Target, a metal-binding protein from bacteria: MGSDTESRMTYRQQLARLTREAKRLGATSAAIILSEDIQVKDNLAALCNGDYTCPNYGLAASCPPYVKGPVEFRKWQAESKYSVTVKIEVPASAMFSDERKEVMQLLHQIVAAVEQKAVEAGFVKSKAFAGGSCKELFCEDQEACCVVAENKTCRHIEVARPSMSGFGIDVTRLMQSCGWSAPKAEQSNVSDQNATSWVAGLILLA

Starting binder, a minibinder of 73 residues: DRERRKLLRFLRTFLKIFAFQPARDPDAPGFDLEFLLELVARRSKNLSPKAARRLARRAIREYEKIARRRRRR

Folding the sequences together gives this model.
Amino acid sequence: MGSDTESRMTYRQQLARLTREAKRLGATSAAIILSEDIQVKDNLAALCNGDYTCPNYGLAASCPPYVKGPVEFRKWQAESKYSVTVKIEVPASAMFSDERKEVMQLLHQIVAAVEQKAVEAGFVKSKAFAGGSCKELFCEDQEACCVVAENKTCRHIEVARPSMSGFGIDVTRLMQSCGWSAPKAEQSNVSDQNATSWVAGLILLA
Amino acid sequence: DRERRKLLRFLRTFLKIFAFQPARDPDAPGFDLEFLLELVARRSKNLSPKAARRLARRAIREYEKIARRRRRR
């Protein structure tokens, strides 16, 4: 009766603090899910191999081929009970304009900060995932990723995180598991002031 | 300079996102100078403290103007 129930309640308090931090930093929604429920599909990771499906291939240490994809994620997933999922809802126009980079930069910043808070709370093996290439978002003015080219510490280690897409994470199913099934607006909807889009991130807690 | 312009664009986009989300958690704190300085510090260590505070105060004023207009409606 006692210890398992009491431990679960303790973790719930810690998890609630992490979701509140995500929202404080700019997430529209944040939720806790079971890490085992995250669906990982090899065919989704395969879309990030080669130049024709993933424009960021080979550009940063956080991208293929330098990440091992679904196999590596499943290893980490097996050691994680709970994850934090975050969503940022934005006007559709932001995603089809130069503002998209700032939206994705904010996503990286949120998941990295939640990861840091998780580590400070005792989840020392936590790993955060965002969207979009950190090379494009933070190192646009640099010829090469210094981790890849020079084997140095990342210039933006406090904020830059790998993309979920390189690991085969099924983001659509992830959103569904949180009850967040809102469709993404298409470019044809940009003129609609009420049209919405979104970006998502994930923090494995371990 | 160039870094300052990038940070200003980031803060403007953040304000747009924040203002777009009317269904935010009522228990989530609003943003203030310290919060915006935290956002800037995570993005750049090269910006002077004076410039960072100026950008953050500008962002707060822009948000407050938006909030005042919403109250009058």

The target site joins several kinds of surface. Glu99, Glu102, Gln105, Leu106 and Gln109 lie on helices, with Val103 among them. Ile88, Glu89, Val90 and Pro91 form a strand edge. Nearby are Lys23, Arg24 and Leu25, then Gly26, Ala27 and Thr28, while Glu158 and Val159 sit in a loop. The binder meets this site with two helices and the loop between them. Each design below is compared with the reference, the best design so far. All structures, and all gains, losses and null results, are computed estimates, not measurements.

## Proline 29 to glutamine

Problem: Pro29 sits in the binder's loop between its two helices. What happens if proline 29 to glutamine is the only replacement?

Solution: The predicted effect is negative, so the starting binder remains the reference. Pro29 rests against the target's Arg24, whereas Gln29 has no lasting contact with the target. The likely cost is that small patch of packing, which the polar, flexible glutamine does not recover.

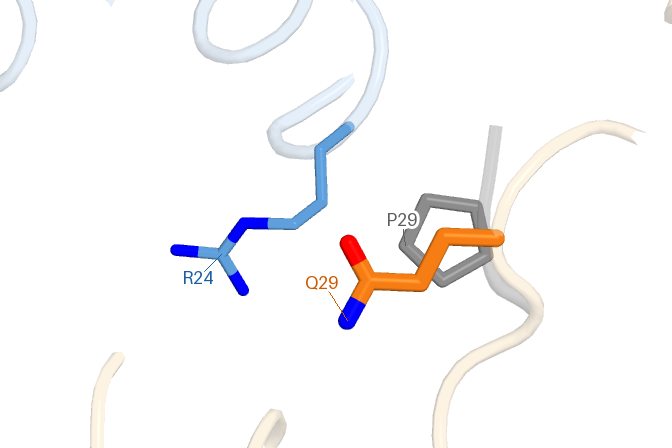
Proline 29 to glutamine near the target's Arg24, with the old side chain in gray, the new one in orange and the target in blue. Here and below, any dashes link polar atoms that lie close in one sampled model; the description keeps to bonds found in a majority of the models.

## Threonine 13 to serine

Problem: Thr13 is on the binder's first helix. How does the design respond to threonine 13 to serine, which removes one methyl group?

Solution: There is a large negative predicted effect, and the reference stays unchanged. Thr13 packs against the target's Glu102. With Ser13 the model no longer places the binder confidently, so any new contacts cannot be trusted. The lost methyl may weaken the packing, but so small a change hardly accounts for so large a drop.

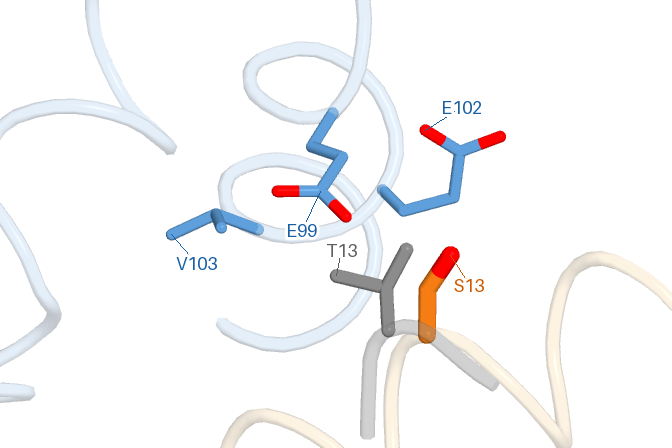
Threonine 13 to serine, shown with the target's Glu99, Glu102 and Val103.

## A four-part replacement across both helices

Problem: This design combines threonine 13 to valine, phenylalanine 35 to valine, glutamate 38 to methionine and arginine 43 to glutamate. Position 13 is on helix 1, the others on helix 2. Do they work together?

Solution: Together they have a strongly negative predicted effect, and the reference is kept. In it, Thr13 packs on the target's Glu102, Phe35 covers Arg24 and Leu25, Glu38 forms a salt bridge with Arg24, and Arg43 hydrogen-bonds to Gln105. The variant's placement is uncertain. Losing the charge that pairs with Arg24 probably hurts, though no single replacement can be blamed.

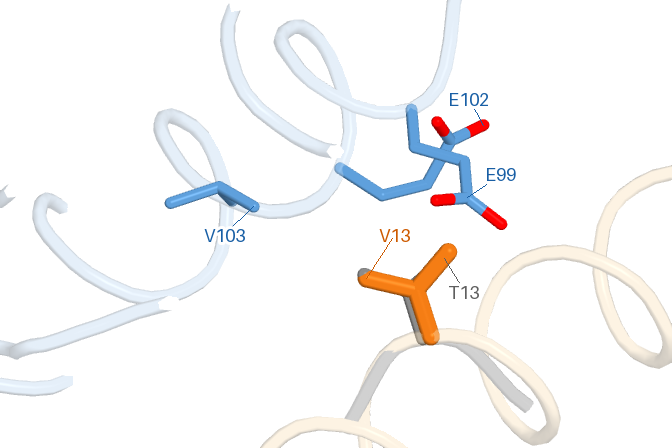
Threonine 13 to valine, with the target's Glu99, Glu102 and Val103.

## Four changes in charge and size

Problem: Now the replacements are phenylalanine 10 to glutamate, glutamine 21 to serine and arginine 24 to lysine on helix 1, plus arginine 42 to aspartate on helix 2. Can the interface absorb them all?

Solution: The prediction is again strongly negative, and the starting binder stays the reference. Its Phe10 packs on the target's Gln105 and Leu106, Gln21 hydrogen-bonds to Thr28, and Arg42 reaches Gln109, Ala113 and Gln116. No reliable pose replaces these contacts. Serine is probably too short to do the work of Gln21, but the four effects cannot be separated.

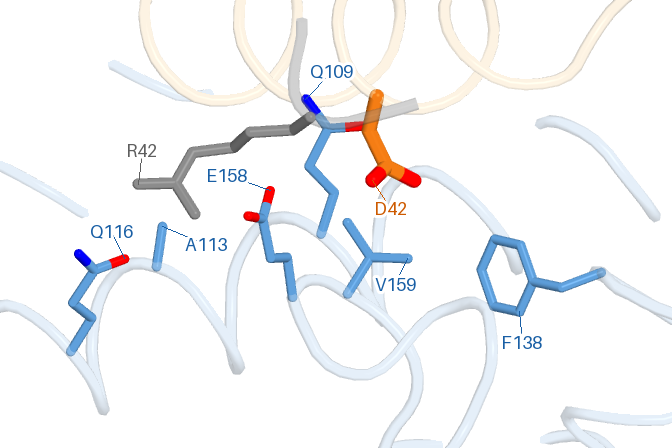
Arginine 42 to aspartate, laid onto the earlier pose beside the target's Gln109, Ala113, Gln116, Phe138, Glu158 and Val159.

## Leucine 39 to methionine

Problem: Residue 39 is on helix 2, facing the target. Does leucine 39 to methionine, one hydrophobic side chain for another, matter?

Solution: Here the predicted effect is positive, and the Met39 design becomes the reference. Leu39 offers only a hydrogen bond from its backbone to the target's Gln109. Met39 lies near Leu25, Leu106 and Gln109, though only lightly. Its longer, flexible side chain may suit this mostly greasy spot better. Elsewhere, the binder's Arg42 loses its packing on Ala113 and comes close to the target's Arg24, so the contacts are not a clean explanation.

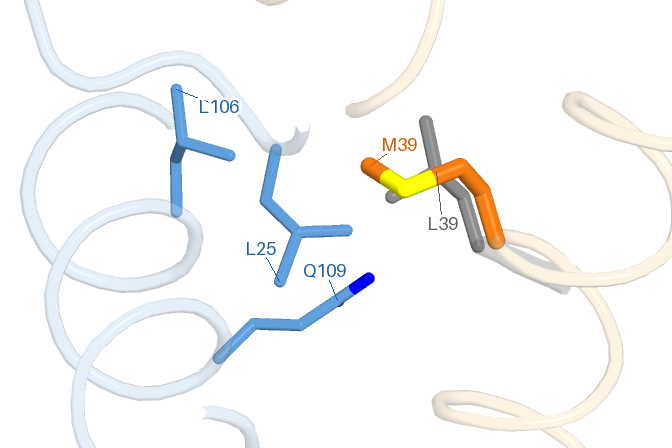
Leucine 39 to methionine, near the target's Leu25, Leu106 and Gln109.

## Four replacements, one of them to glycine

Problem: On helix 1, lysine 6 to arginine, phenylalanine 10 to glycine and arginine 24 to isoleucine join arginine 43 to lysine on helix 2. Two keep their charge; two do not keep their character. What is the net result?

Solution: A large negative effect is predicted, leaving the Met39 design as the reference. There, Phe10 packs on the target's Gln105, Leu106 and Gln109, and Arg43 covers Gln105 and Gln109. The new pose is too uncertain to read. Glycine has no side chain to replace the phenylalanine ring, a plausible part of the loss, but the group hides each share.

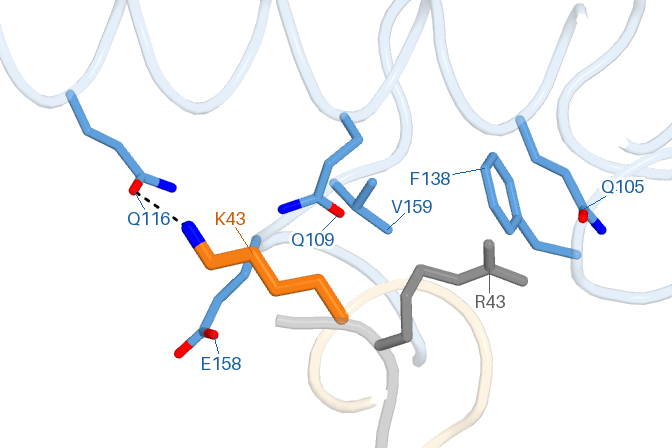
Arginine 43 to lysine, with the target's Gln105, Gln109, Gln116, Phe138, Glu158 and Val159.

## Proline 22 to lysine with phenylalanine 31 to methionine

Problem: Pro22 is near the end of helix 1, and Phe31 is in the loop. Can this pair of replacements change the outcome?

Solution: Yes: the predicted effect is positive, and this pair is carried forward in the new reference. Neither position has a steady target contact before or after. Phe10 gains packing on the target's Glu102, while Gln21 loses packing on Thr28 and the binder's Arg24 loses a hydrogen bond to the backbone of Lys23. These mixed shifts do not explain the gain.

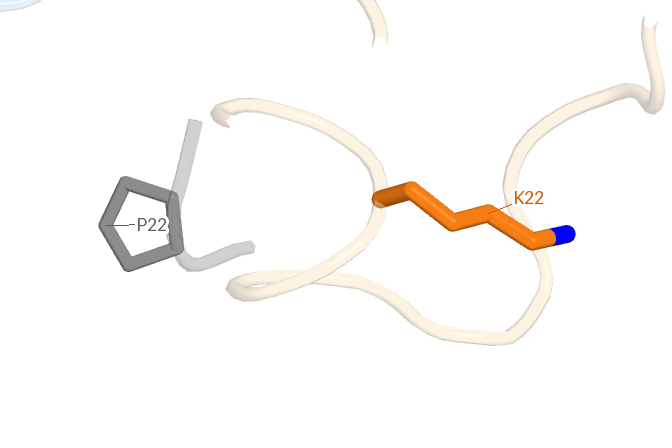
Proline 22 to lysine, with the old binder laid onto the new pose and no target residue close enough to draw.

## Lysine 16 to glutamate with arginine 24 to glutamine

Problem: Both positions are on helix 1, and both replacements remove a positive charge. How much does that matter here?

Solution: The predicted effect is negative, and large; the reference does not move. Lys16 forms a salt bridge with the target's Glu99, but Glu16 puts like charge beside it. The binder's Arg24 pairs with Glu89 and hydrogen-bonds to Thr196, whereas Gln24 only grazes them. Lost charge pairing with an acidic surface is the likely reason, though the two shares remain unknown.

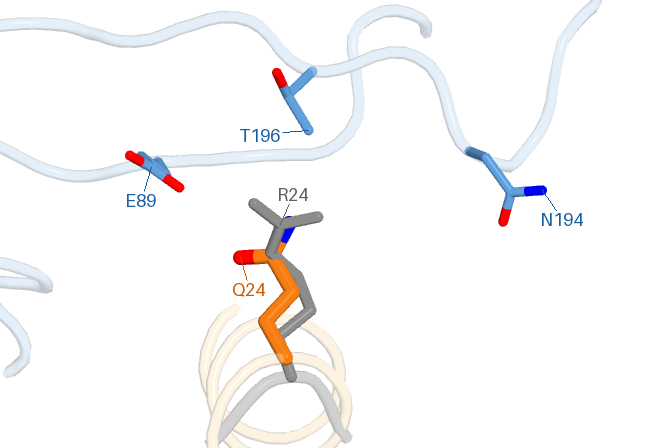
Arginine 24 to glutamine, near the target's Glu89, Asn194 and Thr196.

## Aspartate at 9, tyrosines at 35 and 43

Problem: This design takes arginine 9 to aspartate on helix 1, with phenylalanine 35 to tyrosine and arginine 43 to tyrosine on helix 2. Do the aromatic additions offset the change of charge?

Solution: Taken together, their predicted effect is negative, so the reference holds. Arg9 forms a salt bridge with the target's Glu102; Asp9 sets like charge there, a probable cost. Tyr35 keeps Leu25 and hydrogen-bonds to its backbone but leaves Arg24. Tyr43 still packs on Gln105, without Arg43's hydrogen bond to it or packing on Gln109. The group does not show which change matters most.

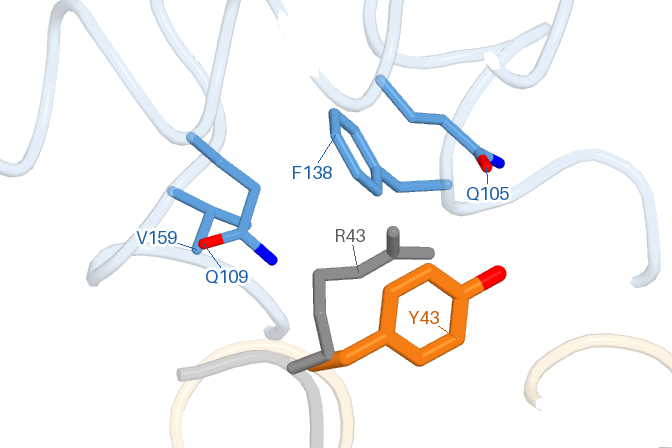
Arginine 43 to tyrosine, with the target's Gln105, Gln109, Phe138 and Val159.

## Glutamate 10, serine 13, tryptophan 14 and threonine 35

Problem: Three replacements fall on helix 1: phenylalanine 10 to glutamate, threonine 13 to serine and phenylalanine 14 to tryptophan. Phenylalanine 35 to threonine is on helix 2. Is this mix of polar and aromatic side chains tolerated?

Solution: It is more than tolerated: the predicted effect is positive, and all four enter the reference. Phe14 touches only the target's Leu106; Trp14 also covers Glu102, Gln105 and Gln109 and hydrogen-bonds to the backbone of Glu102. Glu10 hydrogen-bonds to Gln105, and Thr35 to Arg24. Ser13 still packs on Glu102. Tryptophan's larger aromatic surface may help most, but the group does not prove it.

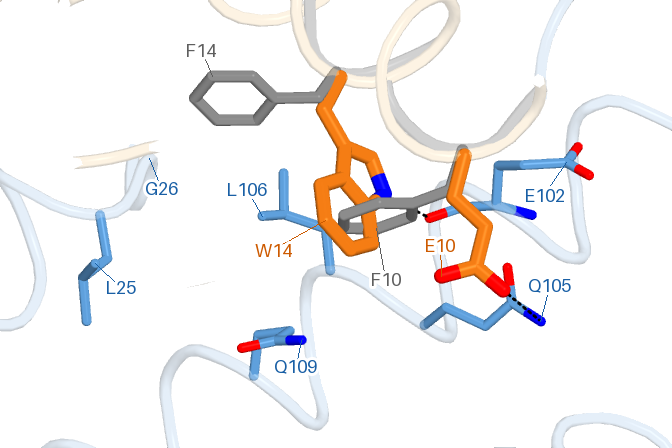
Phenylalanine 10 to glutamate and phenylalanine 14 to tryptophan, with the target's Leu25, Gly26, Glu102, Gln105, Leu106 and Gln109.

## Lysine 16 to arginine

Problem: Position 16 on helix 1 keeps its positive charge in this design. Does lysine 16 to arginine make a difference?

Solution: The predicted effect is neutral, and Lys16 stays in the reference. Either side chain forms a salt bridge with the target's Glu99, so the shared charge probably explains the tie. Ser13 gains a hydrogen bond to Glu99, with no clear benefit.

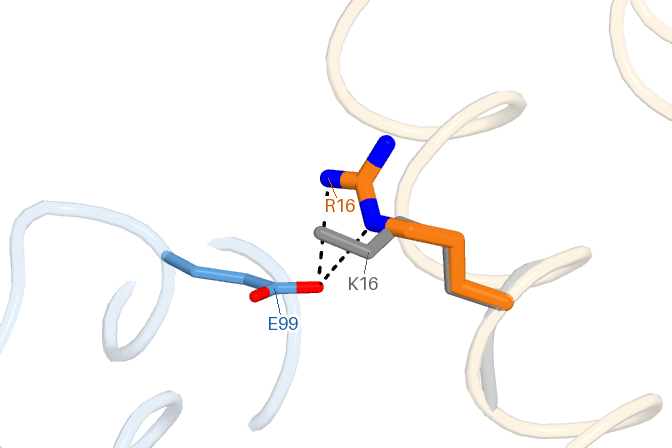
Lysine 16 to arginine, beside the target's Glu99.

## Valine 18, histidine 39 and glutamine 42

Problem: Phenylalanine 18 to valine trims helix 1, while methionine 39 to histidine and arginine 42 to glutamine add neutral polar groups on helix 2. What does the trio do?

Solution: Its predicted effect is positive, and the trio joins the reference. His39 keeps the backbone hydrogen bond to the target's Gln109 and adds side-chain hydrogen bonds to Gln109 and the backbone of Leu25. Gln42 hydrogen-bonds to Gln109 and to the backbones of Gln109 and Glu158. Val18 gives up packing on Leu25. Polar side chains that match a polar patch are the likely gain, although the three were not tested apart.

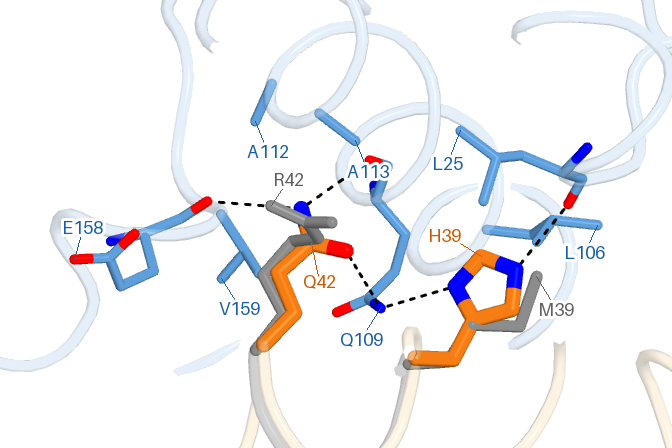
Arginine 42 to glutamine and methionine 39 to histidine, with the target's Leu25, Leu106, Gln109, Ala112, Ala113, Glu158 and Val159.

## Proline 29 to methionine

Problem: The loop proline is replaced again, this time with a larger hydrophobic residue. Can proline 29 to methionine serve as well?

Solution: No; a strongly negative effect is predicted, and Pro29 remains in the reference. Both side chains pack on the target's Lys23 and Arg24. The only listed loss is Glu10's packing on Glu102, which does not explain so large a drop. Proline's rigidity may help hold the loop, but the contacts cannot confirm it.

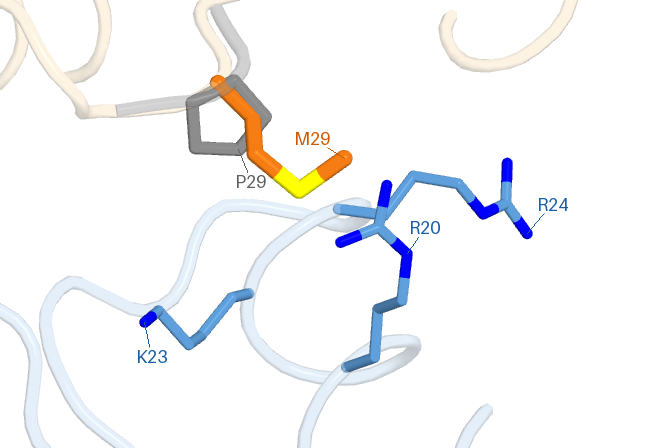
Proline 29 to methionine, with the target's Arg20, Lys23 and Arg24.

## Phenylalanine 20 to aspartate with glutamate 38 to valine

Problem: One replacement puts a charge on helix 1; the other removes one from helix 2. Can the design take both?

Solution: The predicted effect is strongly negative, so neither is kept. Phe20 packs on the target's Glu89, Val90 and Pro91, while Glu38 forms salt bridges with Arg24 and Lys117. The variant has no dependable pose. Aspartate is a poor match for a largely hydrophobic strand edge, and valine cannot pair with positive charges; either could contribute.

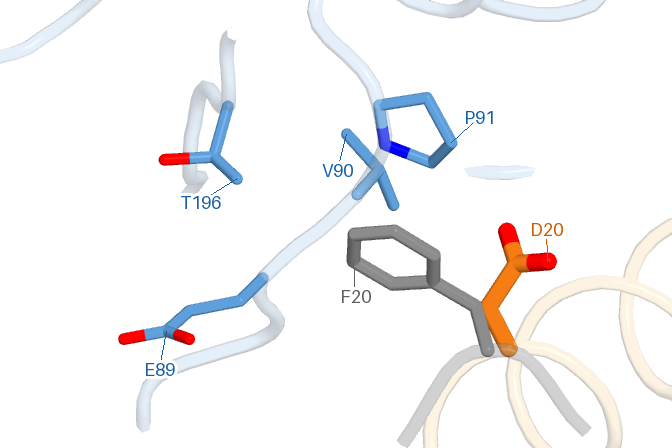
Phenylalanine 20 to aspartate, laid onto the earlier pose by the target's Glu89, Val90, Pro91 and Thr196.

## Glutamate 10 to lysine

Problem: Glu10, on helix 1, lies near an acidic part of the target. Does glutamate 10 to lysine, a reversal of charge, improve the fit?

Solution: It does not: the predicted effect is negative, and Glu10 stays. Lys10 keeps the hydrogen bond and packing on the target's Gln105 but loses contact with Glu102. Arg9 also loses its salt bridge with Glu102. That lost pairing is a likely cost, even though lysine's charge alone would seem to suit the site.

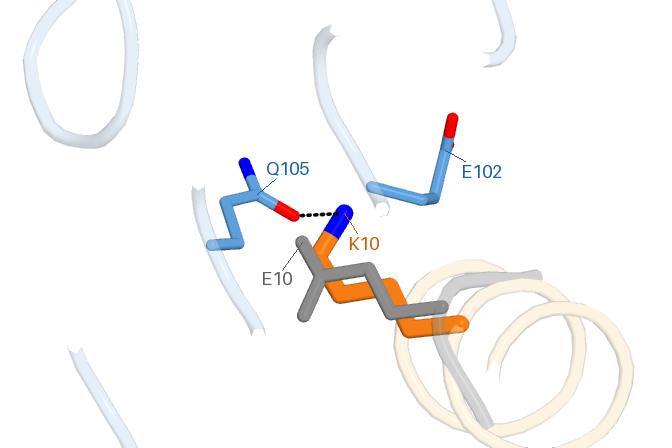
Glutamate 10 to lysine, with the target's Glu102 and Gln105.

## Aspartates at 30 and 35

Problem: Glycine 30 to aspartate changes the loop, and threonine 35 to aspartate changes the start of helix 2. Do two negative charges help near the target's Arg24?

Solution: The prediction is strongly negative, and the reference stands. Gly30 only skims Arg24, while Thr35 hydrogen-bonds to Arg24 and packs on Leu25. The new pose is unreliable. Opposite charge near Arg24 is evidently not enough; aspartate may suit Leu25 poorly, but the pair leaves the cause open.

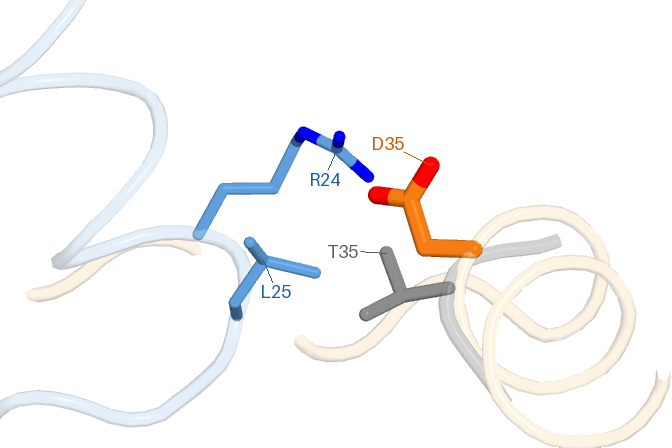
Threonine 35 to aspartate, laid onto the earlier pose near the target's Arg24 and Leu25.

## The final design

The reference after the last comparison is the best design overall, with a large positive predicted effect relative to the start and a confidently modelled interface.

Final binder: DRERRKLLRELRSWLKIVAFQKARDPDAPGMDLETLLEHVAQRSKNLSPKAARRLARRAIREYEKIARRRRRR

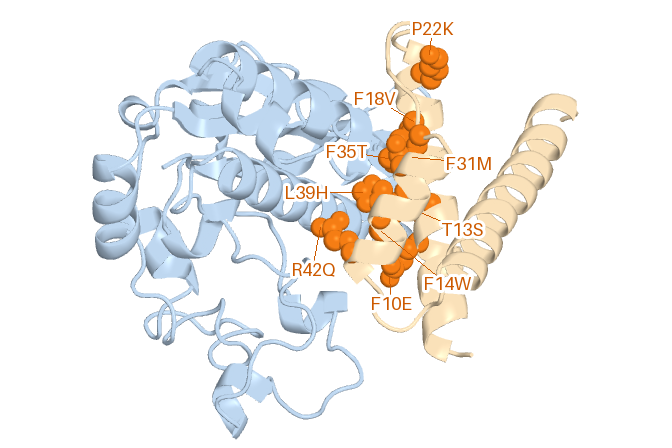
The whole final complex, with the target in pale blue, the binder in pale orange and the side chains that differ from the start as orange spheres.

## What this target wants from a binder

On helix 1, the predictions favor positive charge facing the target's acidic Glu99 and Glu102. Lys16 and Arg16 perform alike, while designs with an acid at 9 or 16 do worse, always alongside other changes. Position 10 is subtler: Glu10 beats Lys10 directly, but its advantage over phenylalanine was never isolated. Trp14 belongs to a successful group and spreads across Glu102, Gln105, Leu106 and Gln109. Phe20 suits the strand edge at Val90 and Pro91, where a charge looks risky.

In the loop, Pro29 is the clearest preference, since glutamine and methionine each do worse alone. On helix 2, Glu38 answers the target's Arg24 and Lys117, and both designs that replace it with a hydrophobic residue fail by prediction. Position 39 favors methionine over leucine; histidine then arrives in a successful group, as does Gln42, and both hydrogen-bond to Gln109. Arg43 is best left alone on present evidence, though every replacement there came with others.

Some lessons depend on context. Serine 13 does badly alone in the starting binder, yet sits in the final design. Lys22 and Met31 come with a gain but touch nothing on the target. What the predictions advise against is acid facing Glu99 or Glu102, charge against the hydrophobic strand edge, and changes to the loop proline.